Interviewer: The target is anaerobic ribonucleoside-triphosphate reductase-activating protein, from Oscillospiraceae.

Target sequence: MECNICLMDITYSSSVDGTGFRDVLFVAGCPHRCEGCHNPKTWDFNAGKKVNCDEIFLNLNKSSITNVTFSGGEPFCQAEALLYLARRIKKETKKTIWIYSGYLFEEIILDKIKLNLLKECDVLVDGKFEKDKKGLNLKFKGSENQRIIDIKKSLKENKVILF

Starting minibinder: MSREERKYRYFVDMARAYLSLRRRWGREGGREADQRMGRRYIRRARRLGLTDEEVERIVDLAEEFVAEFLRNGEREVTEEMLRREWRRL

The two are predicted to dock like this:
Amino acid sequence: MECNICLMDITYSSSVDGTGFRDVLFVAGCPHRCEGCHNPKTWDFNAGKKVNCDEIFLNLNKSSITNVTFSGGEPFCQAEALLYLARRIKKETKKTIWIYSGYLFEEIILDKIKLNLLKECDVLVDGKFEKDKKGLNLKFKGSENQRIIDIKKSLKENKVILF
Amino acid sequence: MSREERKYRYFVDMARAYLSLRRRWGREGGREADQRMGRRYIRRARRLGLTDEEVERIVDLAEEFVAEFLRNGEREVTEEMLRREWRRL
């Protein structure tokens, strides 16, 4: 199957993009246009580089100790490609998946393709960055409005359950 | 060194490393410093024979320790603080 992700970068062994050590995919393309965005170039869906999903998987699987975070621009704009990758991660490893999104949980669950990707992830950090709610001591989020959501519990209960 | 002693030593070293990183947080090079720390401590975990599950729990505990330490305005890390946090594991 031909599967590519438009990728800005992979940052390895991060301790700041979710629990434990995580390898972070920073995808290209973002529709949110948040005020205070440091790199509006990520808004361009043609930015970054097309990288084969299986090649990405092989790179992530070089380390057993790290888990995975989907971030960057907006991961849910590449939901089909990331779904393929997430399913392979969950099938072949014990890694957990965190996903950062400017969409809210309530918005994501209304789109079938986005929901399918969400179901393969463990934790969602939702909400757009809001410059006036920025906090330097916030854990795993950039602004106070963002939520850190336990995906499985939230889907089971059909309401947001925080992680 | 016993397994519990190896785990505690790793926690202490990790907590101190995170504190140093957090004091530079938001400055240029913060992400690069985080990546270097991650590589260093992953290699150290391997040398100490720690399991992936042990490392994940210890890293999370160290992150919680540092966050609380900074929130409380503490000035020095003490052995009592570290032992108190370790008991939560």

Designer: Every structure and outcome here is computed rather than measured.

Interviewer: Binder Y10 grazes target F21, and binder R39 grazes target S13. What's the likely effect of Y10N/R39S?

Designer: A large predicted loss in binding, with no reliable placement on the target. The longer side chains may support the binder's own helices, but their faint target contacts don't explain the loss.

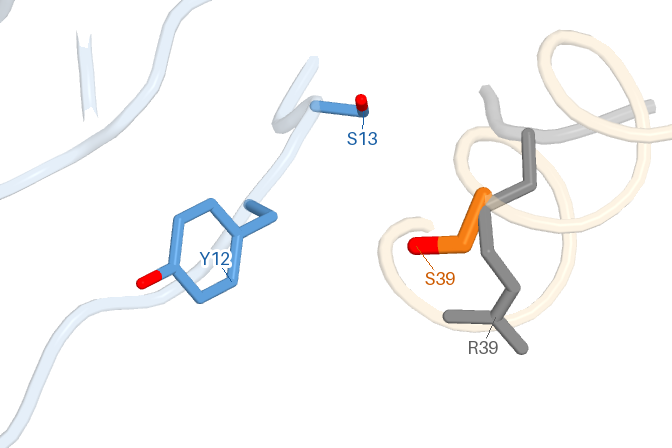
R39S near target Y12 and S13, with the old side chain gray, the new one orange and target residues blue. Here and below, any dashes link polar atoms that lie close in one sampled model; only those that persist from model to model count as bonds in the text.

Interviewer: Binder V55, in helix 3, rests against target F21 and I65. Would V55Q hurt the binder's grip?

Designer: Yes, the predicted grip is much weaker. Glutamine keeps I65 but loses F21, and the hydrogen bond to the target's G20 backbone passes from binder D60 to E63. A polar amide probably suits this hydrophobic patch poorly.

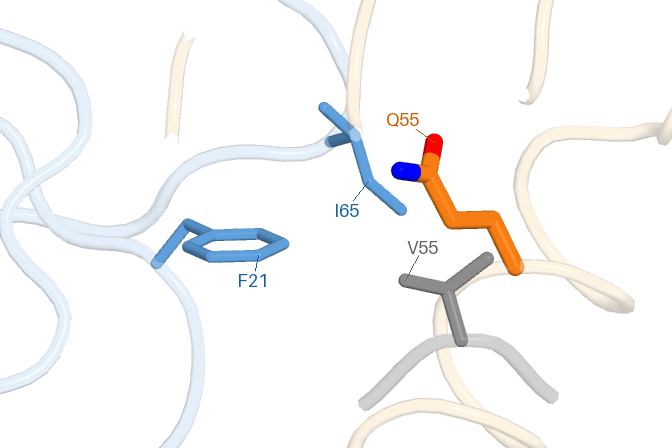
V55Q with target F21 and I65.

Interviewer: One turn along, binder V59 lies against target G20 and F21. Would V59I disrupt binding?

Designer: Yes, modelled binding falls. Isoleucine touches the same residues, but binder D60 loses its bond to the G20 backbone. The extra methyl group may push helix 3 out of a close fit.

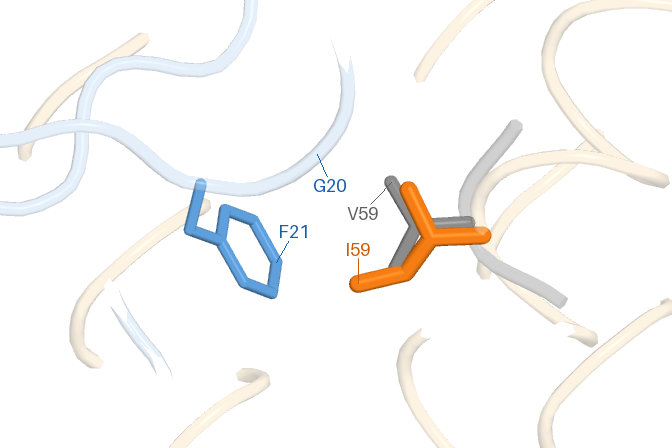
V59I with target G20 and F21.

Interviewer: Binder G38, in helix 2, just reaches target S13 and F21. What should G38H do?

Designer: Predicted binding drops sharply, and no dependable complex emerges. Glycine probably lets this helix approach the target closely, leaving no room for a ring.

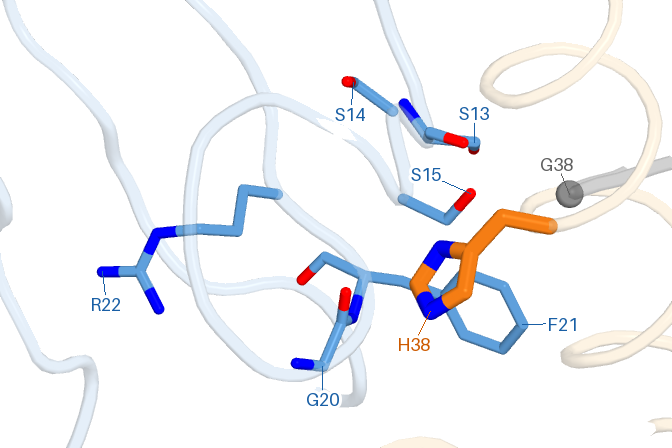
G38H laid onto the earlier design's pose, with target S13, S14, S15 and F21.

Interviewer: Binder D34 hydrogen-bonds to target S14 and S15 and touches V16, while binder Y41 skims target F21. Would D34F/Y41V loosen the grip?

Designer: Yes, greatly, in the prediction, and the binder's position becomes uncertain. Phenylalanine cannot make aspartate's hydrogen bonds to the serines, a plausible cause, though the change at 41 may contribute.

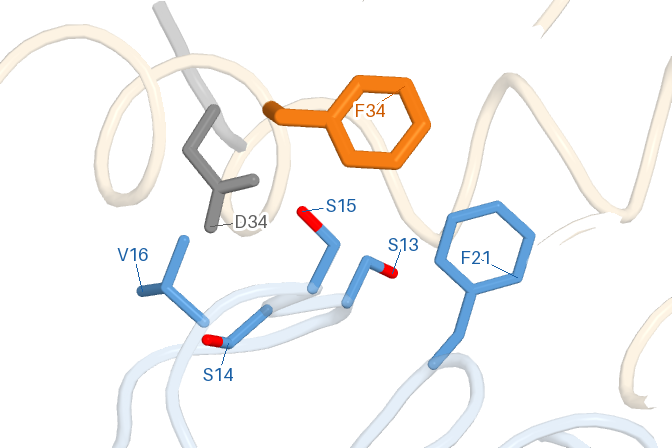
D34F laid onto the earlier design's pose, with target S14, S15 and V16.

Interviewer: Binder R46 hydrogen-bonds to target S64, and binder E56 brushes target T19, G20 and N67. Would R46D/E56R disrupt binding?

Designer: Yes, it is predicted to weaken. D46 only grazes target I65, while R56 bonds to the S64 backbone. Binder R31 also stops pressing on target T11, and binder D60 loses its bond to target G20. The new bond apparently doesn't repay those losses.

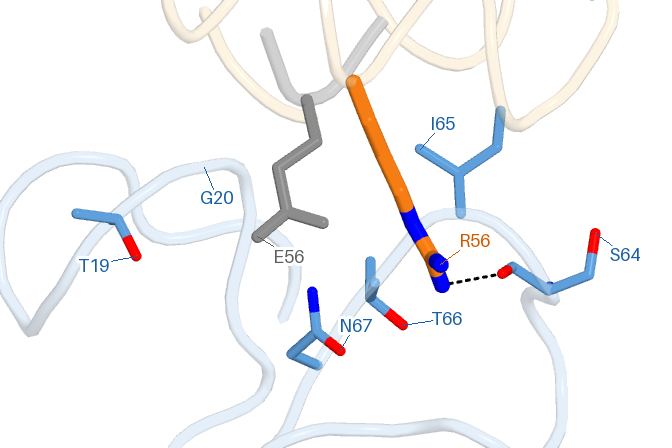
E56R with target T19, G20, S64 and N67.

Interviewer: Binder M37, in helix 2, has only glancing contact with target S15. What's the likely effect of M37R?

Designer: A large computed loss, with no convincing bound arrangement. So faint a contact doesn't explain it, although the added charge may be hard to accommodate.

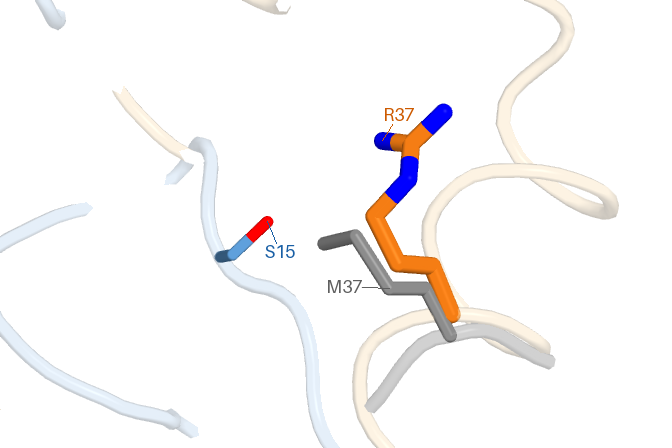
M37R with target S15.

Interviewer: Binder Q35 leans on target T11, while binder D60 touches target T19 and bonds to the G20 backbone. Would Q35W/D60H hurt the grip?

Designer: Yes, predicted binding is far weaker, and the binder has no trustworthy placement. Either ring could crowd the target or displace a polar contact. The starting sequence remains the working design.

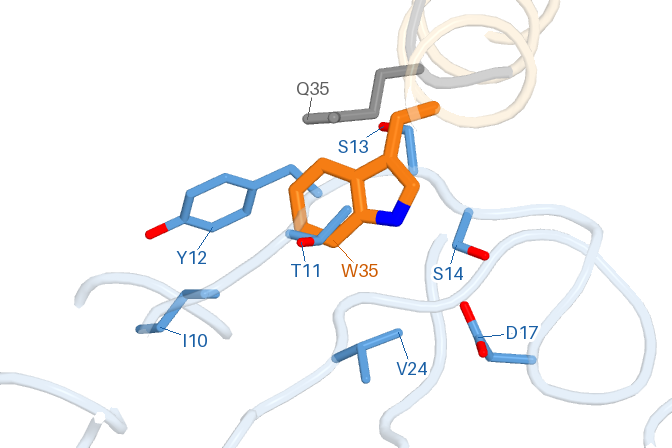
Q35W laid onto the earlier design's pose, with target T11, Y12 and S13.

Interviewer: Binder M14, in helix 1, sits against target F21. Would M14F disrupt binding?

Designer: No, it greatly enhances predicted binding. The partner is still F21, so the gain probably comes from a better fit, with a rigid aromatic ring replacing a flexible chain beside the target's ring. M14F joins the working design.

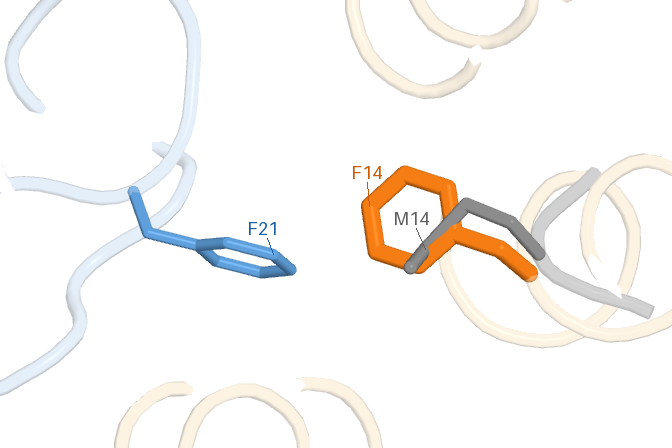
M14F with target F21.

Interviewer: Binder Q35 still rests on target T11, and binder E56 now skims target I65 and N67. What do you expect from Q35E/E56Q?

Designer: A predicted gain. E35 keeps T11 and adds a hydrogen bond to the target's Y12 backbone, while Q56 makes only light contacts. Carboxylates are good acceptors for backbone amides, which may explain it, but neither change is tested alone. Both are carried forward.

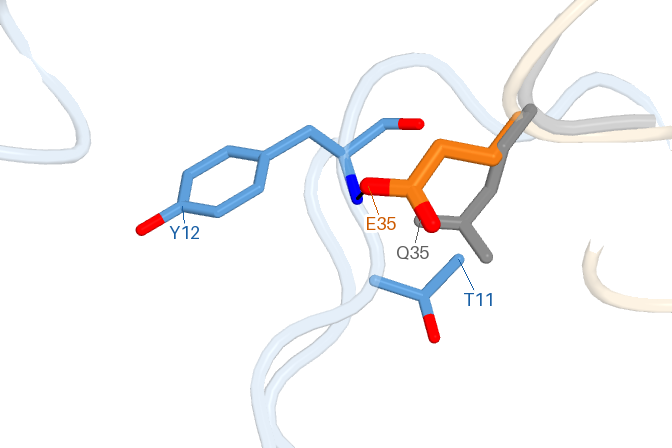
Q35E with target T11 and Y12.

Interviewer: Binder Y10 brushes target F21, and binder A67 just reaches target K139. Would Y10F/A67R weaken the hold?

Designer: Yes, the modelled hold is much weaker. F10 has no consistent target contact, R67 puts a positive charge against K139, and binder E35 loses its bond to target Y12. Repulsion is a reasonable suspect, though losing the tyrosine hydroxyl may also matter.

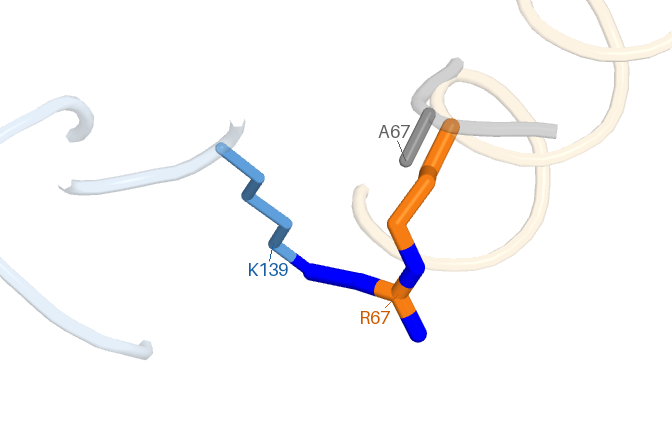
A67R with target K139.

Interviewer: Binder L21, in helix 1, nestles against target V16. Would L21T disturb binding?

Designer: Yes, predicted binding declines. Threonine only grazes target S15 and V16, and the bond from binder E35 to target Y12 disappears. A shorter, more polar side chain probably covers the valine less well.

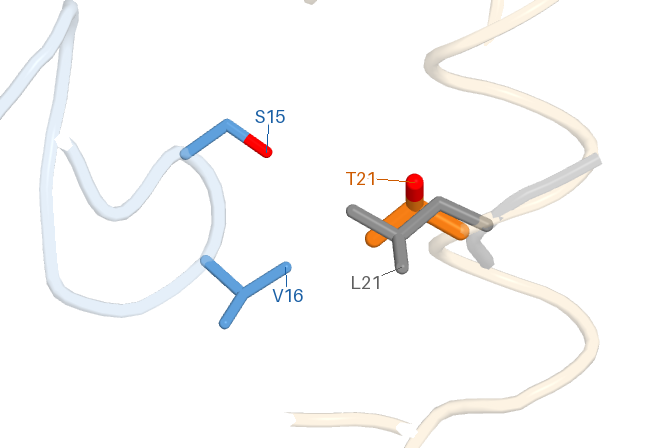
L21T with target S15 and V16.

Interviewer: Binder R31 forms a salt bridge with target D17 and lies against T11 and F26. Binder L70 skims target N137. What's the likely effect of R31H/L70K?

Designer: A loss in computed binding. H31 keeps only faint contacts and no salt bridge, while K70 meets N137 and bonds to the target's L136 backbone. Histidine is shorter and mostly neutral, so the lost charge pair may outweigh those additions.

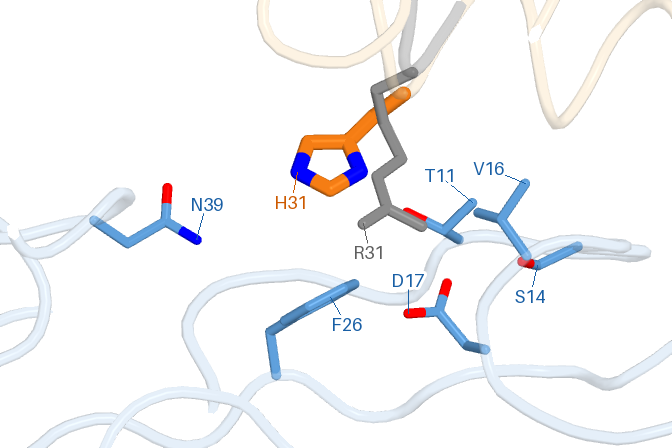
R31H with target T11, D17, F26 and N39.

Interviewer: Binder D34 bonds to target S14 and S15 despite sitting near the target's negative D17. Would D34E hurt the grip?

Designer: Yes, the predicted loss is large. Glutamate still touches target V16 and stays near D17, but the serine bonds are gone. Since the charge is unchanged, this suggests the loop needs aspartate's exact reach.

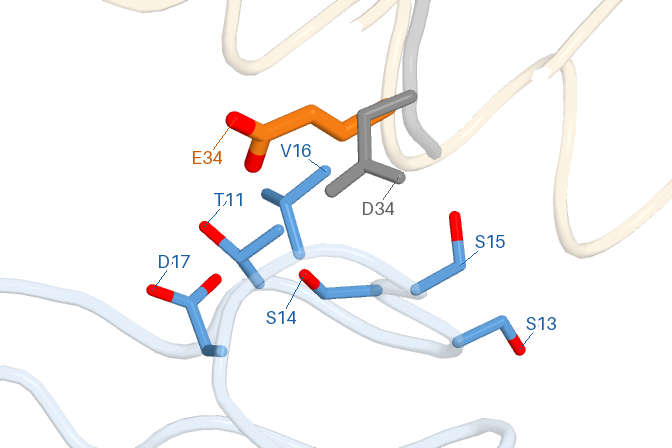
D34E with target S14, S15, V16 and D17.

Interviewer: In helix 3, binder E63 touches target T19 and bonds to the G20 backbone, while binder E64 grazes target K139. Would E63Q/E64D disrupt binding?

Designer: No, modelled binding improves. Q63 bonds to the backbone of target S15, G18 and G20 and rests on T19 and F140. D64 forms a salt bridge with K139, and binder Y18 gains a bond to the S15 backbone. An amide both donates and accepts hydrogen bonds, which probably suits this loop, though the salt bridge could matter as much. Both changes enter the working design.

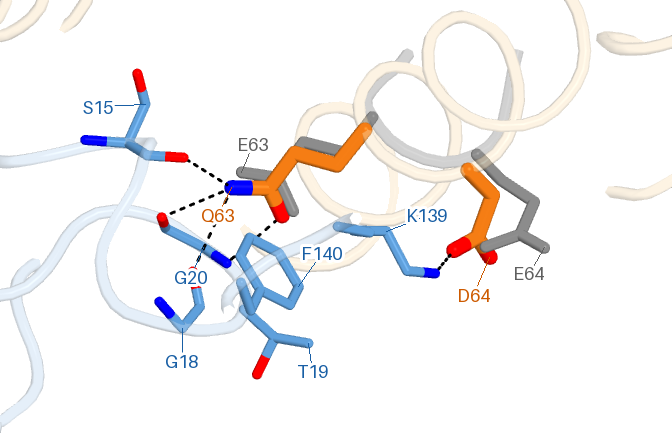
E63Q/E64D with target S15, G18, T19, G20, K139 and F140.

Interviewer: Binder R22, in helix 1, bonds to the backbone of target N137 and L138. What should R22K do?

Designer: No real change in predicted binding. Lysine keeps only the L138 bond, suggesting the other is dispensable. The working design retains arginine.

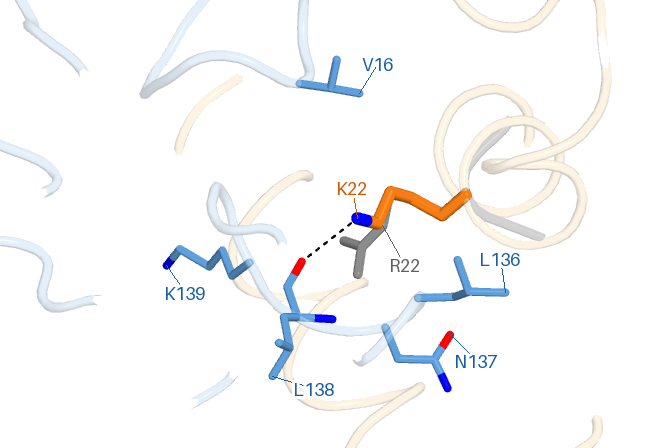
R22K with target N137 and L138.

Interviewer: Binder D34 and Q63 both hydrogen-bond to the target loop spanning S14 to G20. Would D34K/Q63W loosen the grip?

Designer: Yes, severely, by the prediction. K34 makes no lasting target contact, and W63 trades its backbone bonds for contact with target K139. Binder Y18 also leaves target S15, and binder W25 leaves target V16. Removing both polar anchors probably unseats the binder from this loop.

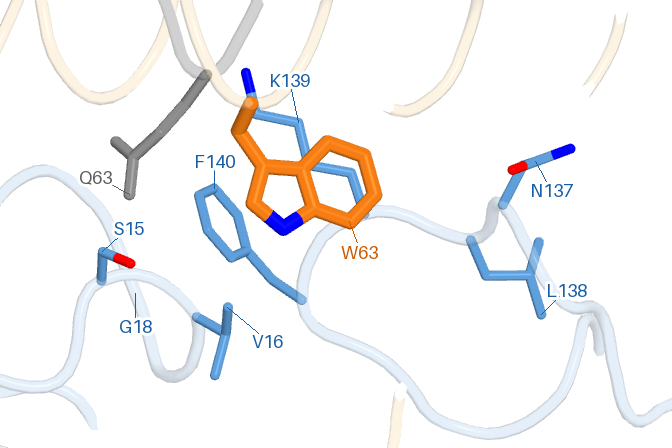
Q63W with target S15, G18, K139 and F140.

Interviewer: Binder R31 pairs with target D17 and touches F26, while binder M37 brushes target S15. Would R31K/M37V disrupt binding?

Designer: No, predicted binding looks about the same. K31 forms a salt bridge with target D9 instead, and V37 has no regular target contact. Binder Y18 and D34 each lose a bond to target S15, while binder L21 settles against target V16. The gains may offset the losses, and the variant is not carried forward.

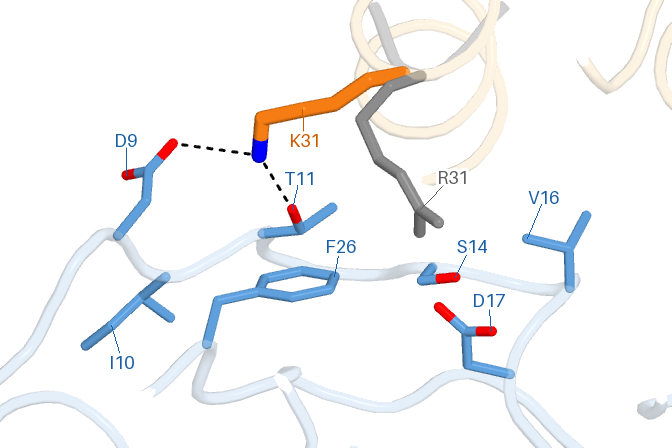
R31K with target D9, D17 and F26.

Interviewer: Which design comes out best overall?

Designer: The one carrying M14F/Q35E/E56Q/E63Q/E64D. Its complex is confidently modelled, and its predicted binding is far better than the start's.

Final sequence: MSREERKYRYFVDFARAYLSLRRRWGREGGREADERMGRRYIRRARRLGLTDEEVQRIVDLAQDFVAEFLRNGEREVTEEMLRREWRRL

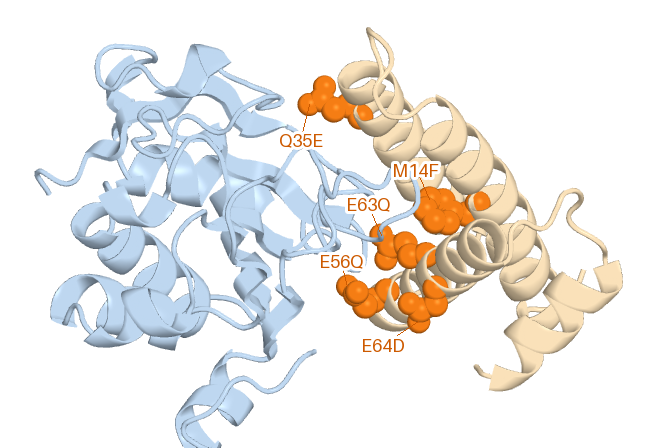
The whole final complex, with the target pale blue, the binder pale orange and side chains that differ from the start as orange spheres.

Interviewer: What does this target want from a binder?

Designer: The predictions favor a closely fitted hydrophobic surface over target F21 and I65: phenylalanine at binder position 14 and valines at 55 and 59, alongside the unvaried I42. Leucine at binder 21 suits target V16 better than threonine does.

Around the target's S14 to G20 loop, they favor precisely placed hydrogen bonds, most clearly from aspartate at binder 34. Binder Q63 on that loop, E35 by target Y12 and binder D64 by target K139 also look useful, though each comes from a paired change. Binder 31 seems to want a long, positive side chain that can reach a target aspartate, and binder 22 accepts arginine or lysine.

They disfavor added bulk at binder 38 and 59, a polar residue at 55, a longer acid at 34, arginine at 37 and probably a positive charge beside target K139. Even one extra carbon can cost predicted binding where the fit is close.